Interviewer: How does a nanobody hold on to a patch where a few greasy side chains lie among charged ones, mostly acids? That is the problem posed by this site on an ArsR family transcriptional regulator.

The target sequence: MFLFIKFMDIWDLLGCETRRRIIKIVINGPKYKTEIARILDIGQKAINEHLELLKKFGFLSEFVERQDRGRPRIYYTIPDEIKSIIEDMERMIKKLNRTRI

The starting nanobody: QVQLQESGGGLVQPGGSLRLSCTASESTSGILLWGWYRQISGKERELVARIPSRSSWTDYSDSVKGRFTITRDNTKNTVYLQMNSLKRGDTAVYYCNAQRKVGGDFYDIWGQGTQVTVSS

Co-folded model of the target and the binder:
């Protein structure tokens, strides 16, 4: 019996506006999960699902900050490789727009 | 088991500099985050600086920003803390920290600590 399992690809990942907004929020520096959720005004279950997908594809790195008081805080960064890809794409699009004329 | 070895602590006058080093006991691709923490006598251990293993972002406490620099050398499994313009308030035991992920769980590994004393 053959089971066909369709895996999410990069276009499925980035086709979601919420996930694109998460990337934009984190691109300029580390962000706490609670901070991202607050900015997007979405619930914990929804933010967790998006963050897990972004982590699985390698777009986010997850870390734990332990505190002397209170619960540990979870925060995210974007790996340098991903940041460079995004920056290169933006540069190329800007360059192409200048030369189209 | 991964163990952390700190070095470079000592006695220094105010305005002086020290460089701390911390090396992991084995080559590990599982280290996600390097950190330096300090414990000032009579206080809780506090973050000084941290740097992820796969990113160039750094994070500093406000009290050391502009004076301390964290760097890493992944080929040597080593993290460094350059401490410039040292003040008496920087006197503390400095601890190296490495965060690993094993089987979906996060673990902190701590060094034994190295004493930094800033005294005239």
């Amino acid at each position: 019996m053959f089971l066909f399992i369709k895996f999410m690809d990069i276009w499925d990942l980035l086709g979601c506006e919420t996930r694109r907004r998460i990337i934009k929020i984190v691109i300029n520096g580390p962000k706490y999960k609670t901070e991202i959720a607050r900015i997007l005004d979405i619930g914990q279950k929804a933010i967790n699902e998006h963050l897990e997908l972004l982590k699985k594809f390698g777009f986010l790195s997850e870390f734990v900050e332990r505190q002397d008081r209170g619960r540990p805080r979870i925060y995210y960064t974007i790996p340098d490789e991903i940041k460079s890809i995004i920056e290169d794409m933006e540069r190329m699009i800007k360059k192409l727009n200048r030369t189209r004329i | 088991q991964v163990q952390l070895q700190e070095s470079g602590g000592g006695l220094v006058q105010p305005g002086g500099s020290l460089r701390l080093s911390c090396t992991a006991s084995e080559s590990t691709s599982g280290i996600l985050l390097w950190g330096w923490y300090r414990q000032i006598s009579g206080k809780e251990r506090e973050l000084v600086a941290r740097i992820p293993s796969r990113s160039s972002w750094t994070d500093y406490s406000d009290s050391v920003k502009g004076r301390f620099t964290i760097t890493r050398d992944n080929t040597k499994n080593t993290v460094y803390l350059q401490m410039n313009s040292l003040k008496r308030g920087d006197t503390a035991v400095y601890y190296c920290n490495a965060q690993r992920k094993v089987g979906g769980d996060f673990y902190d590994i701590w060094g034994q600590g190295t004493q930094v004393t800033v005294s005239s």

Designer: It has to cover the greasy groups without burying charges unpartnered. All the structures and outcomes here are computed predictions, judged at the interface, and none is measured. Numbering runs sequentially along each chain, with no antibody scheme. Each candidate is compared with the parent, the best design so far.

Interviewer: Take P to F at position 52, in the binder's CDR2. The starting design has no reliable pose, so the proline has no contacts to describe. Is it an upgrade?

Designer: No, more of a predicted sidegrade. The pose stays uncertain, and the parent is unchanged.

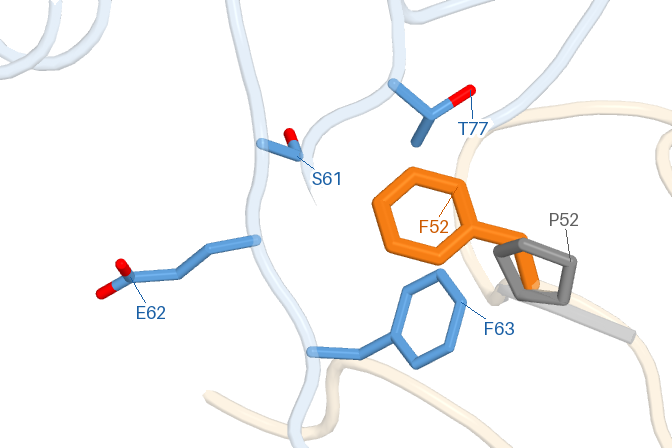
P to F at position 52 near target S61, E62, F63 and T77, with the old side chain gray, the new one orange and target residues blue. Here and below, any dashes link polar atoms that lie close in one sampled model; the text goes by what most predictions agree on, which may be fewer bonds.

Interviewer: Good or bad for predicted binding: R to F at position 54, in the same unplaced loop?

Designer: Good, and this becomes the parent. A pose emerges with F54 against target S61 and T77 and its backbone hydrogen-bonded to that of D80. The ring probably helps settle the loop over those small side chains.

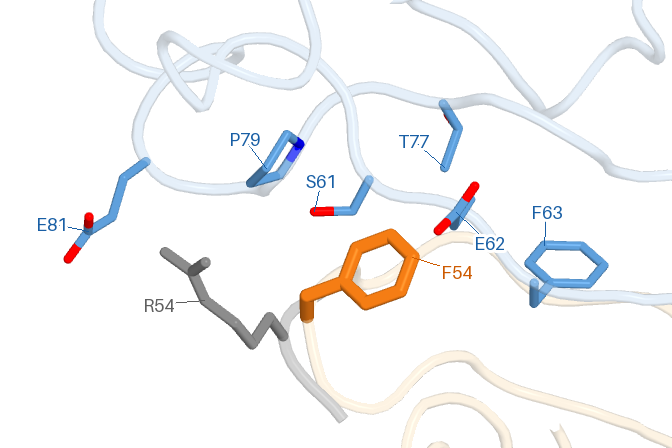
R to F at position 54, near target S61, T77 and P79.

Interviewer: Now L to Y at position 32, in CDR1, with F to H at position 54. The leucine rests on target F63, the phenylalanine on S61 and T77. An upgrade over the parent?

Designer: No, a large predicted downgrade, with no dependable pose. Tyrosine may crowd F63, or histidine may be too polar, but the pair can't be separated.

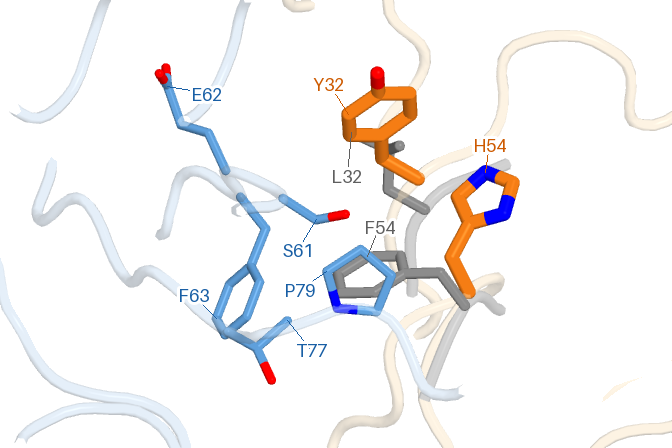
L to Y at position 32 and F to H at position 54, near target S61, F63 and T77.

Interviewer: F106, in CDR3, lies against target E62 and V64, with a backbone hydrogen bond to R66. Does F to Y at position 106 make a weaker binder?

Designer: No, a stronger one in the prediction, and it is carried forward. Tyrosine keeps those contacts and adds a hydrogen bond to E62. Its hydroxyl likely gives a partner to an acid the ring already touched.

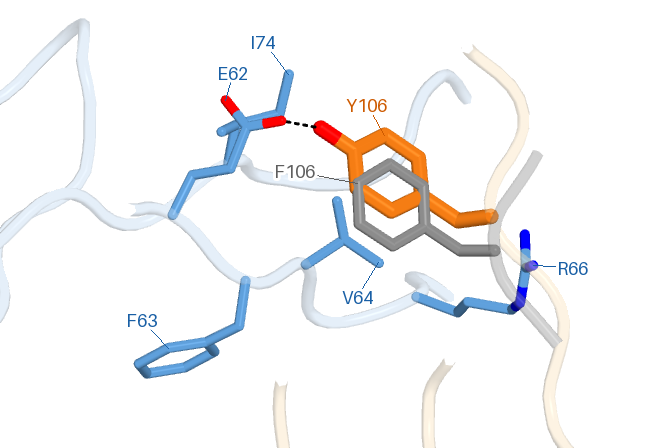
F to Y at position 106, near target E62, V64 and R66.

Interviewer: Binder D108 forms a salt bridge with target R66. Would D to E at position 108 tighten or loosen the grip?

Designer: Loosen it, by the prediction. Glutamate only grazes R66. The charge is the same, so the extra carbon probably misplaces the carboxylate.

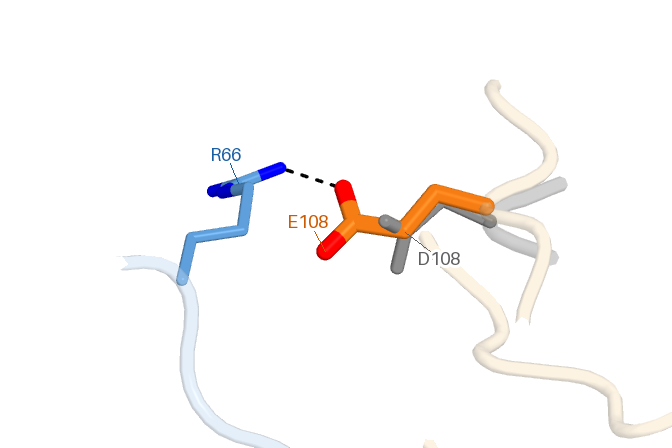
D to E at position 108, near target R66.

Interviewer: Binder S55 just brushes target I78 and D80. Is S to G at position 55 an upgrade?

Designer: No, a steep predicted downgrade, leaving the pose uncertain. Such light contacts don't explain that, though glycine may make CDR2 too flexible.

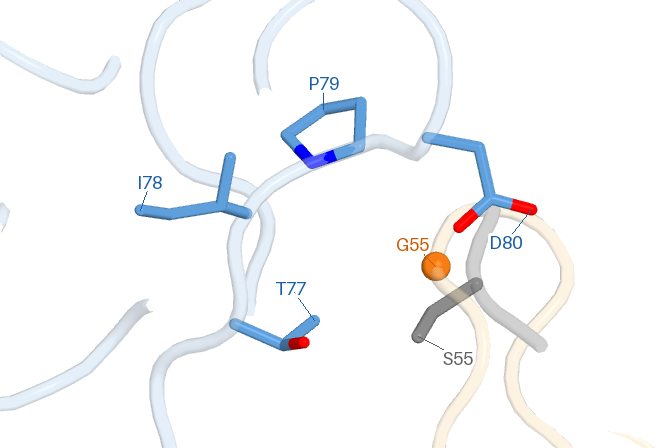
S to G at position 55, near target I78 and D80.

Interviewer: Binder L33 also leans on target F63. Good or bad: L to W at position 33?

Designer: Predicted to be very bad, with no clear placement. The space beside F63 may be shaped for leucine and unable to take an indole.

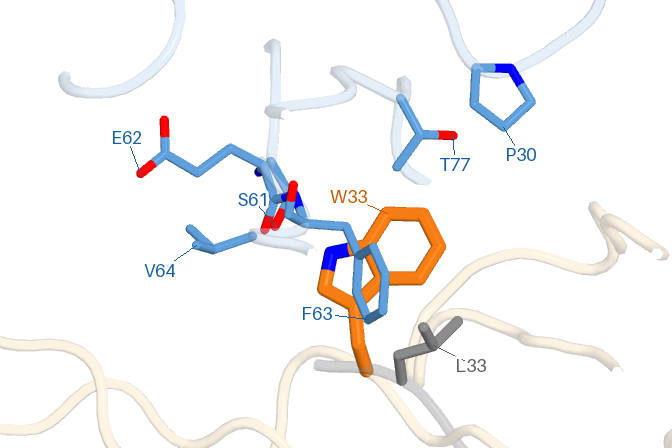
L to W at position 33, near target F63 and V64.

Interviewer: Consider L to N at position 32 with S to D at position 56. The leucine touches target F63, while the serine hydrogen-bonds to D80 through both backbone and side chain. Do they improve on the parent?

Designer: No, the prediction is a sideways move, so the parent stays. N32 hydrogen-bonds to the backbone of target E62. D56 keeps the backbone bond but puts acid beside acid at D80, and binder F54 loses a contact with target P79. Gains and losses may cancel.

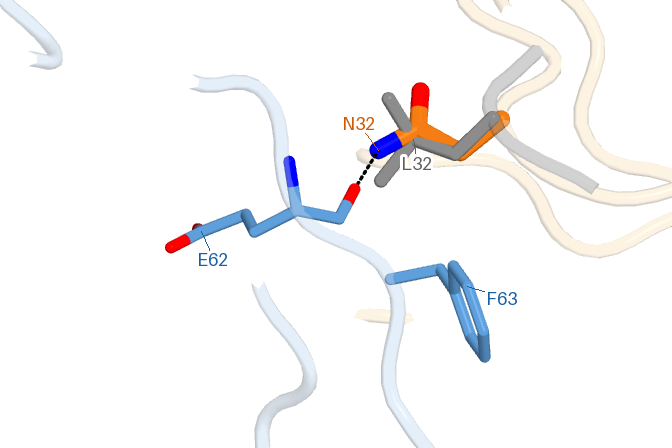
L to N at position 32, near target E62 and F63.

Interviewer: Does S to D at position 56 alone, replacing that same partner of target D80, weaken binding?

Designer: Yes, it is predicted to be far weaker, without a reliable pose. Repulsion from D80 and the missing hydroxyl are likely causes. That suggests N32 compensates in the pair, although it never appears alone.

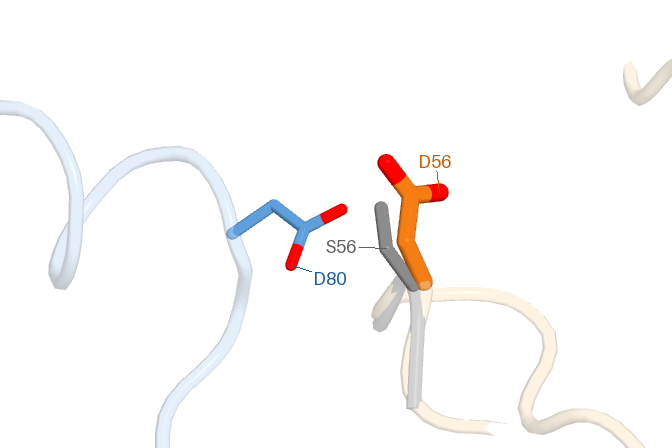
S to D at position 56, laid onto the parent's pose near target D80.

Interviewer: Would L to I at position 33, where leucine meets target F63, tighten or loosen the hold?

Designer: Loosen it greatly, in the model, and the pose becomes doubtful. Isoleucine is equally large and greasy but branches nearer the backbone. Alongside the tryptophan result, this suggests that shape matters here.

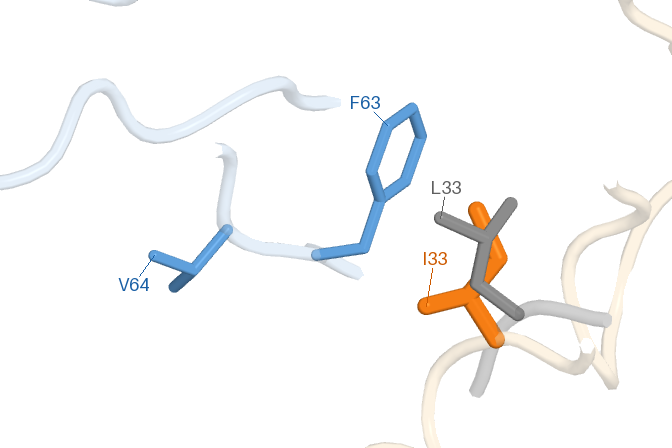
L to I at position 33, near target F63 and V64.

Interviewer: Next, S to R at position 55 with Y to R at position 106. The serine skims target I78 and D80, and the tyrosine engages E62, V64 and R66. An upgrade?

Designer: No, a large predicted downgrade, with no settled pose. Arginines might seem suited to an acidic patch, but one replaces a well-fitted ring near positive R66 and the other may crowd CDR2. Either could be responsible.

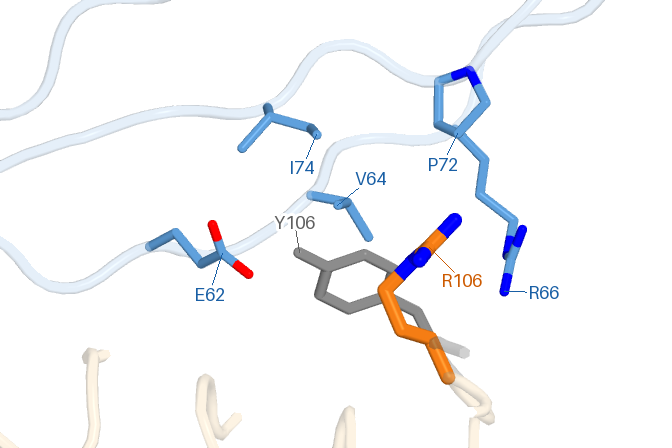
Y to R at position 106, laid onto the parent's pose near target E62, V64 and R66.

Interviewer: Good or bad: P to A at position 52 with D to Y at position 108? In this parent the proline contacts target F63, and the aspartate pairs with R66.

Designer: Very bad, as predicted, and the binder can't be placed reliably. The pair gives up both a rigid ring and a salt bridge, so the blame can't be assigned.

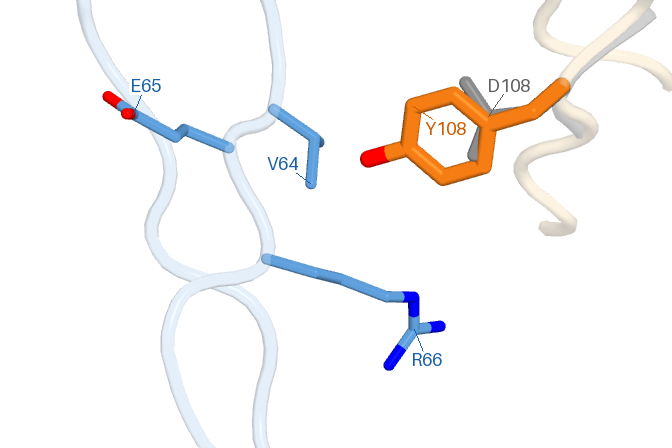
D to Y at position 108, near target V64, E65 and R66.

Interviewer: What about F to R at position 54 with R to E at position 100, in CDR3? F54 now covers target S61, E62, T77 and P79 and bonds to D80's backbone. R100 has no consistent target contact. An upgrade over the parent?

Designer: Yes, a predicted upgrade, and both are carried forward. The restored R54 keeps only the P79 contact and the backbone bond, while E100 has no lasting contact either. The contacts don't explain the gain, and neither substitution can take the credit alone. The phenylalanine is evidently dispensable in this setting.

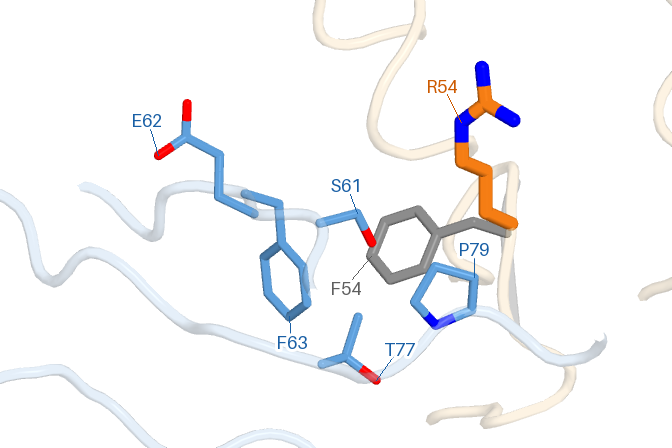
F to R at position 54, near target S61, E62, T77 and P79.

Interviewer: In this parent, binder S55 lightly touches target T77, I78 and D80. Does S to G at position 55 weaken binding here?

Designer: Yes, it is again predicted to be much weaker, with an uncertain pose. The same result in both parents supports a role for serine in shaping the loop.

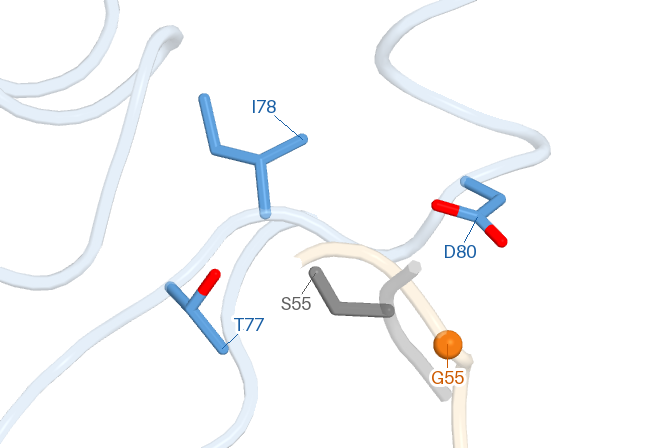
S to G at position 55, laid onto the parent's pose near target T77, I78 and D80.

Interviewer: Take L to V at position 32 with Q to I at position 99. L32 sits against target E62 and F63. Q99, in CDR3, lies on F63 and V64 and hydrogen-bonds to V64's backbone. Tighter or looser?

Designer: Much looser in the prediction, with no trustworthy pose. Valine has less reach, and isoleucine's side chain can't make that hydrogen bond. Either or both may matter.

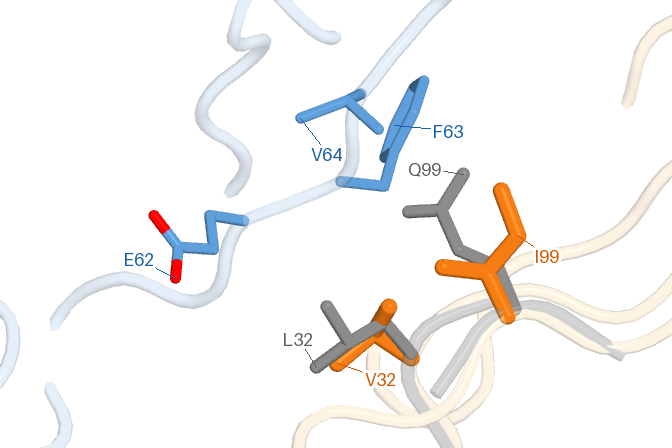
L to V at position 32 and Q to I at position 99, laid onto the parent's pose near target E62, F63 and V64.

Interviewer: Binder R54 rests on target P79 and bonds backbone to backbone with D80. Is R to G at position 54 an upgrade?

Designer: No, a predicted downgrade. The backbone bond survives, but the P79 contact goes. Arginine and phenylalanine can both reach that proline, so a substantial side chain probably helps.

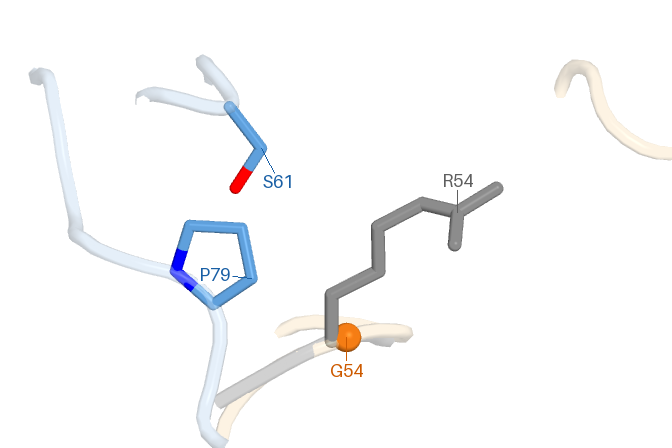
R to G at position 54, near target S61 and P79.

Interviewer: Good or bad: S to Y at position 56, replacing the serine that hydrogen-bonds to target D80?

Designer: Bad for predicted binding. Tyrosine keeps the backbone bond and lies against D80, but the side-chain bond is lost. Its hydroxyl probably sits too far out to stand in for serine's.

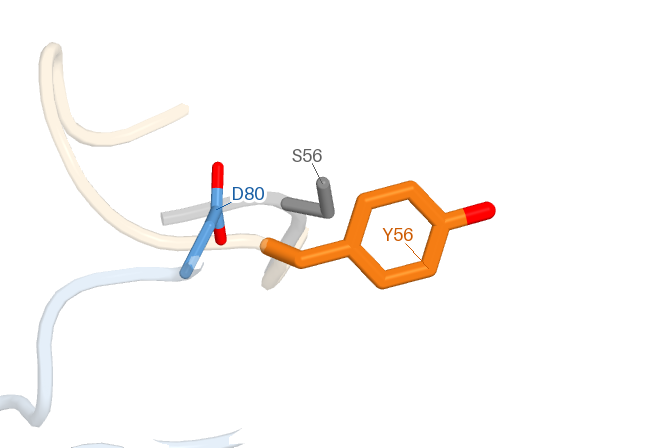
S to Y at position 56, near target D80.

Interviewer: Does L to E at position 32, where leucine contacts target E62 and F63, improve on the parent?

Designer: No, it is a large predicted downgrade. Glutamate makes only glancing contact with S61, E62 and F63. A negative charge likely suits neither the ring nor the neighbouring acid, whereas neutral asparagine could bond to the backbone.

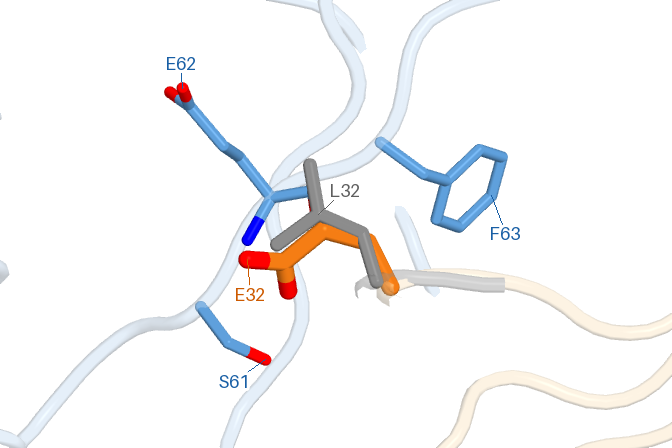
L to E at position 32, near target S61, E62 and F63.

Interviewer: Binder R50, in CDR2, forms a salt bridge with target E65. Does R to Y at position 50 make a weaker binder?

Designer: Yes, far weaker by prediction. Tyrosine settles against target F63, binder S55 gains a hydrogen bond to target T77, and binder W57 meets target G29. Those additions apparently can't repay the lost salt bridge.

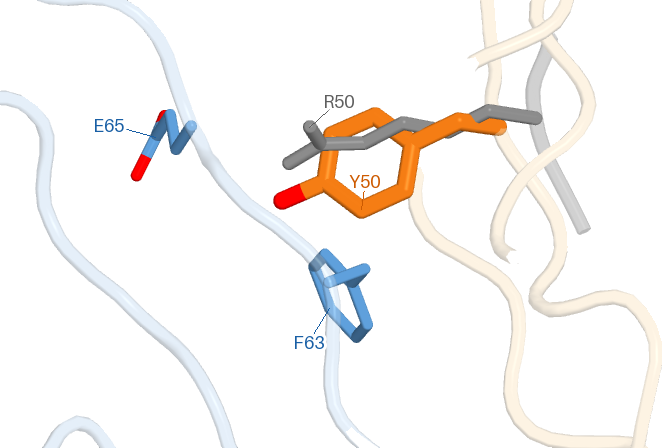
R to Y at position 50, near target F63 and E65.

Interviewer: Which design comes out best?

Designer: The one with F to Y at position 106 and R to E at position 100, position 54 having returned to arginine. It is predicted to bind far better than the start, with moderate confidence in the interface.

Its sequence: QVQLQESGGGLVQPGGSLRLSCTASESTSGILLWGWYRQISGKERELVARIPSRSSWTDYSDSVKGRFTITRDNTKNTVYLQMNSLKRGDTAVYYCNAQEKVGGDYYDIWGQGTQVTVSS

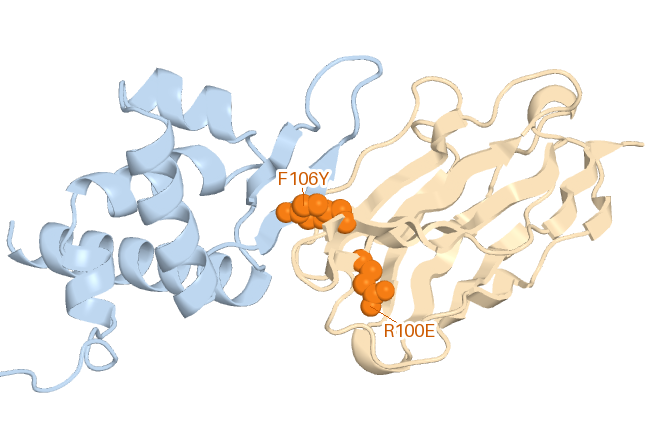
The final complex, with the target pale blue, the binder pale orange and side chains that differ from the start as orange spheres.

Interviewer: So what does this target want from a binder?

Designer: The predictions favor a close fit around target F63, supplied by binder L32, L33, P52 and Q99, with the glutamine also bonding to V64's backbone. Binder Y106 suits the spot where a ring can cover V64 while its hydroxyl reaches E62.

Around that core they favor matched charges: binder R50 with target E65, and the short D108 with R66. Binder K101 with target E62 and binder R72 with target D80 also pair in the model, though neither is varied. Near D80, they favor a side chain at 54 that reaches P79, and serines at 55 and 56.

They argue against reshaping L33, glycine at 54 or 55, a lone acidic substitution at 32 or 56, and trading a well-placed salt bridge or hydrogen bond for bulk.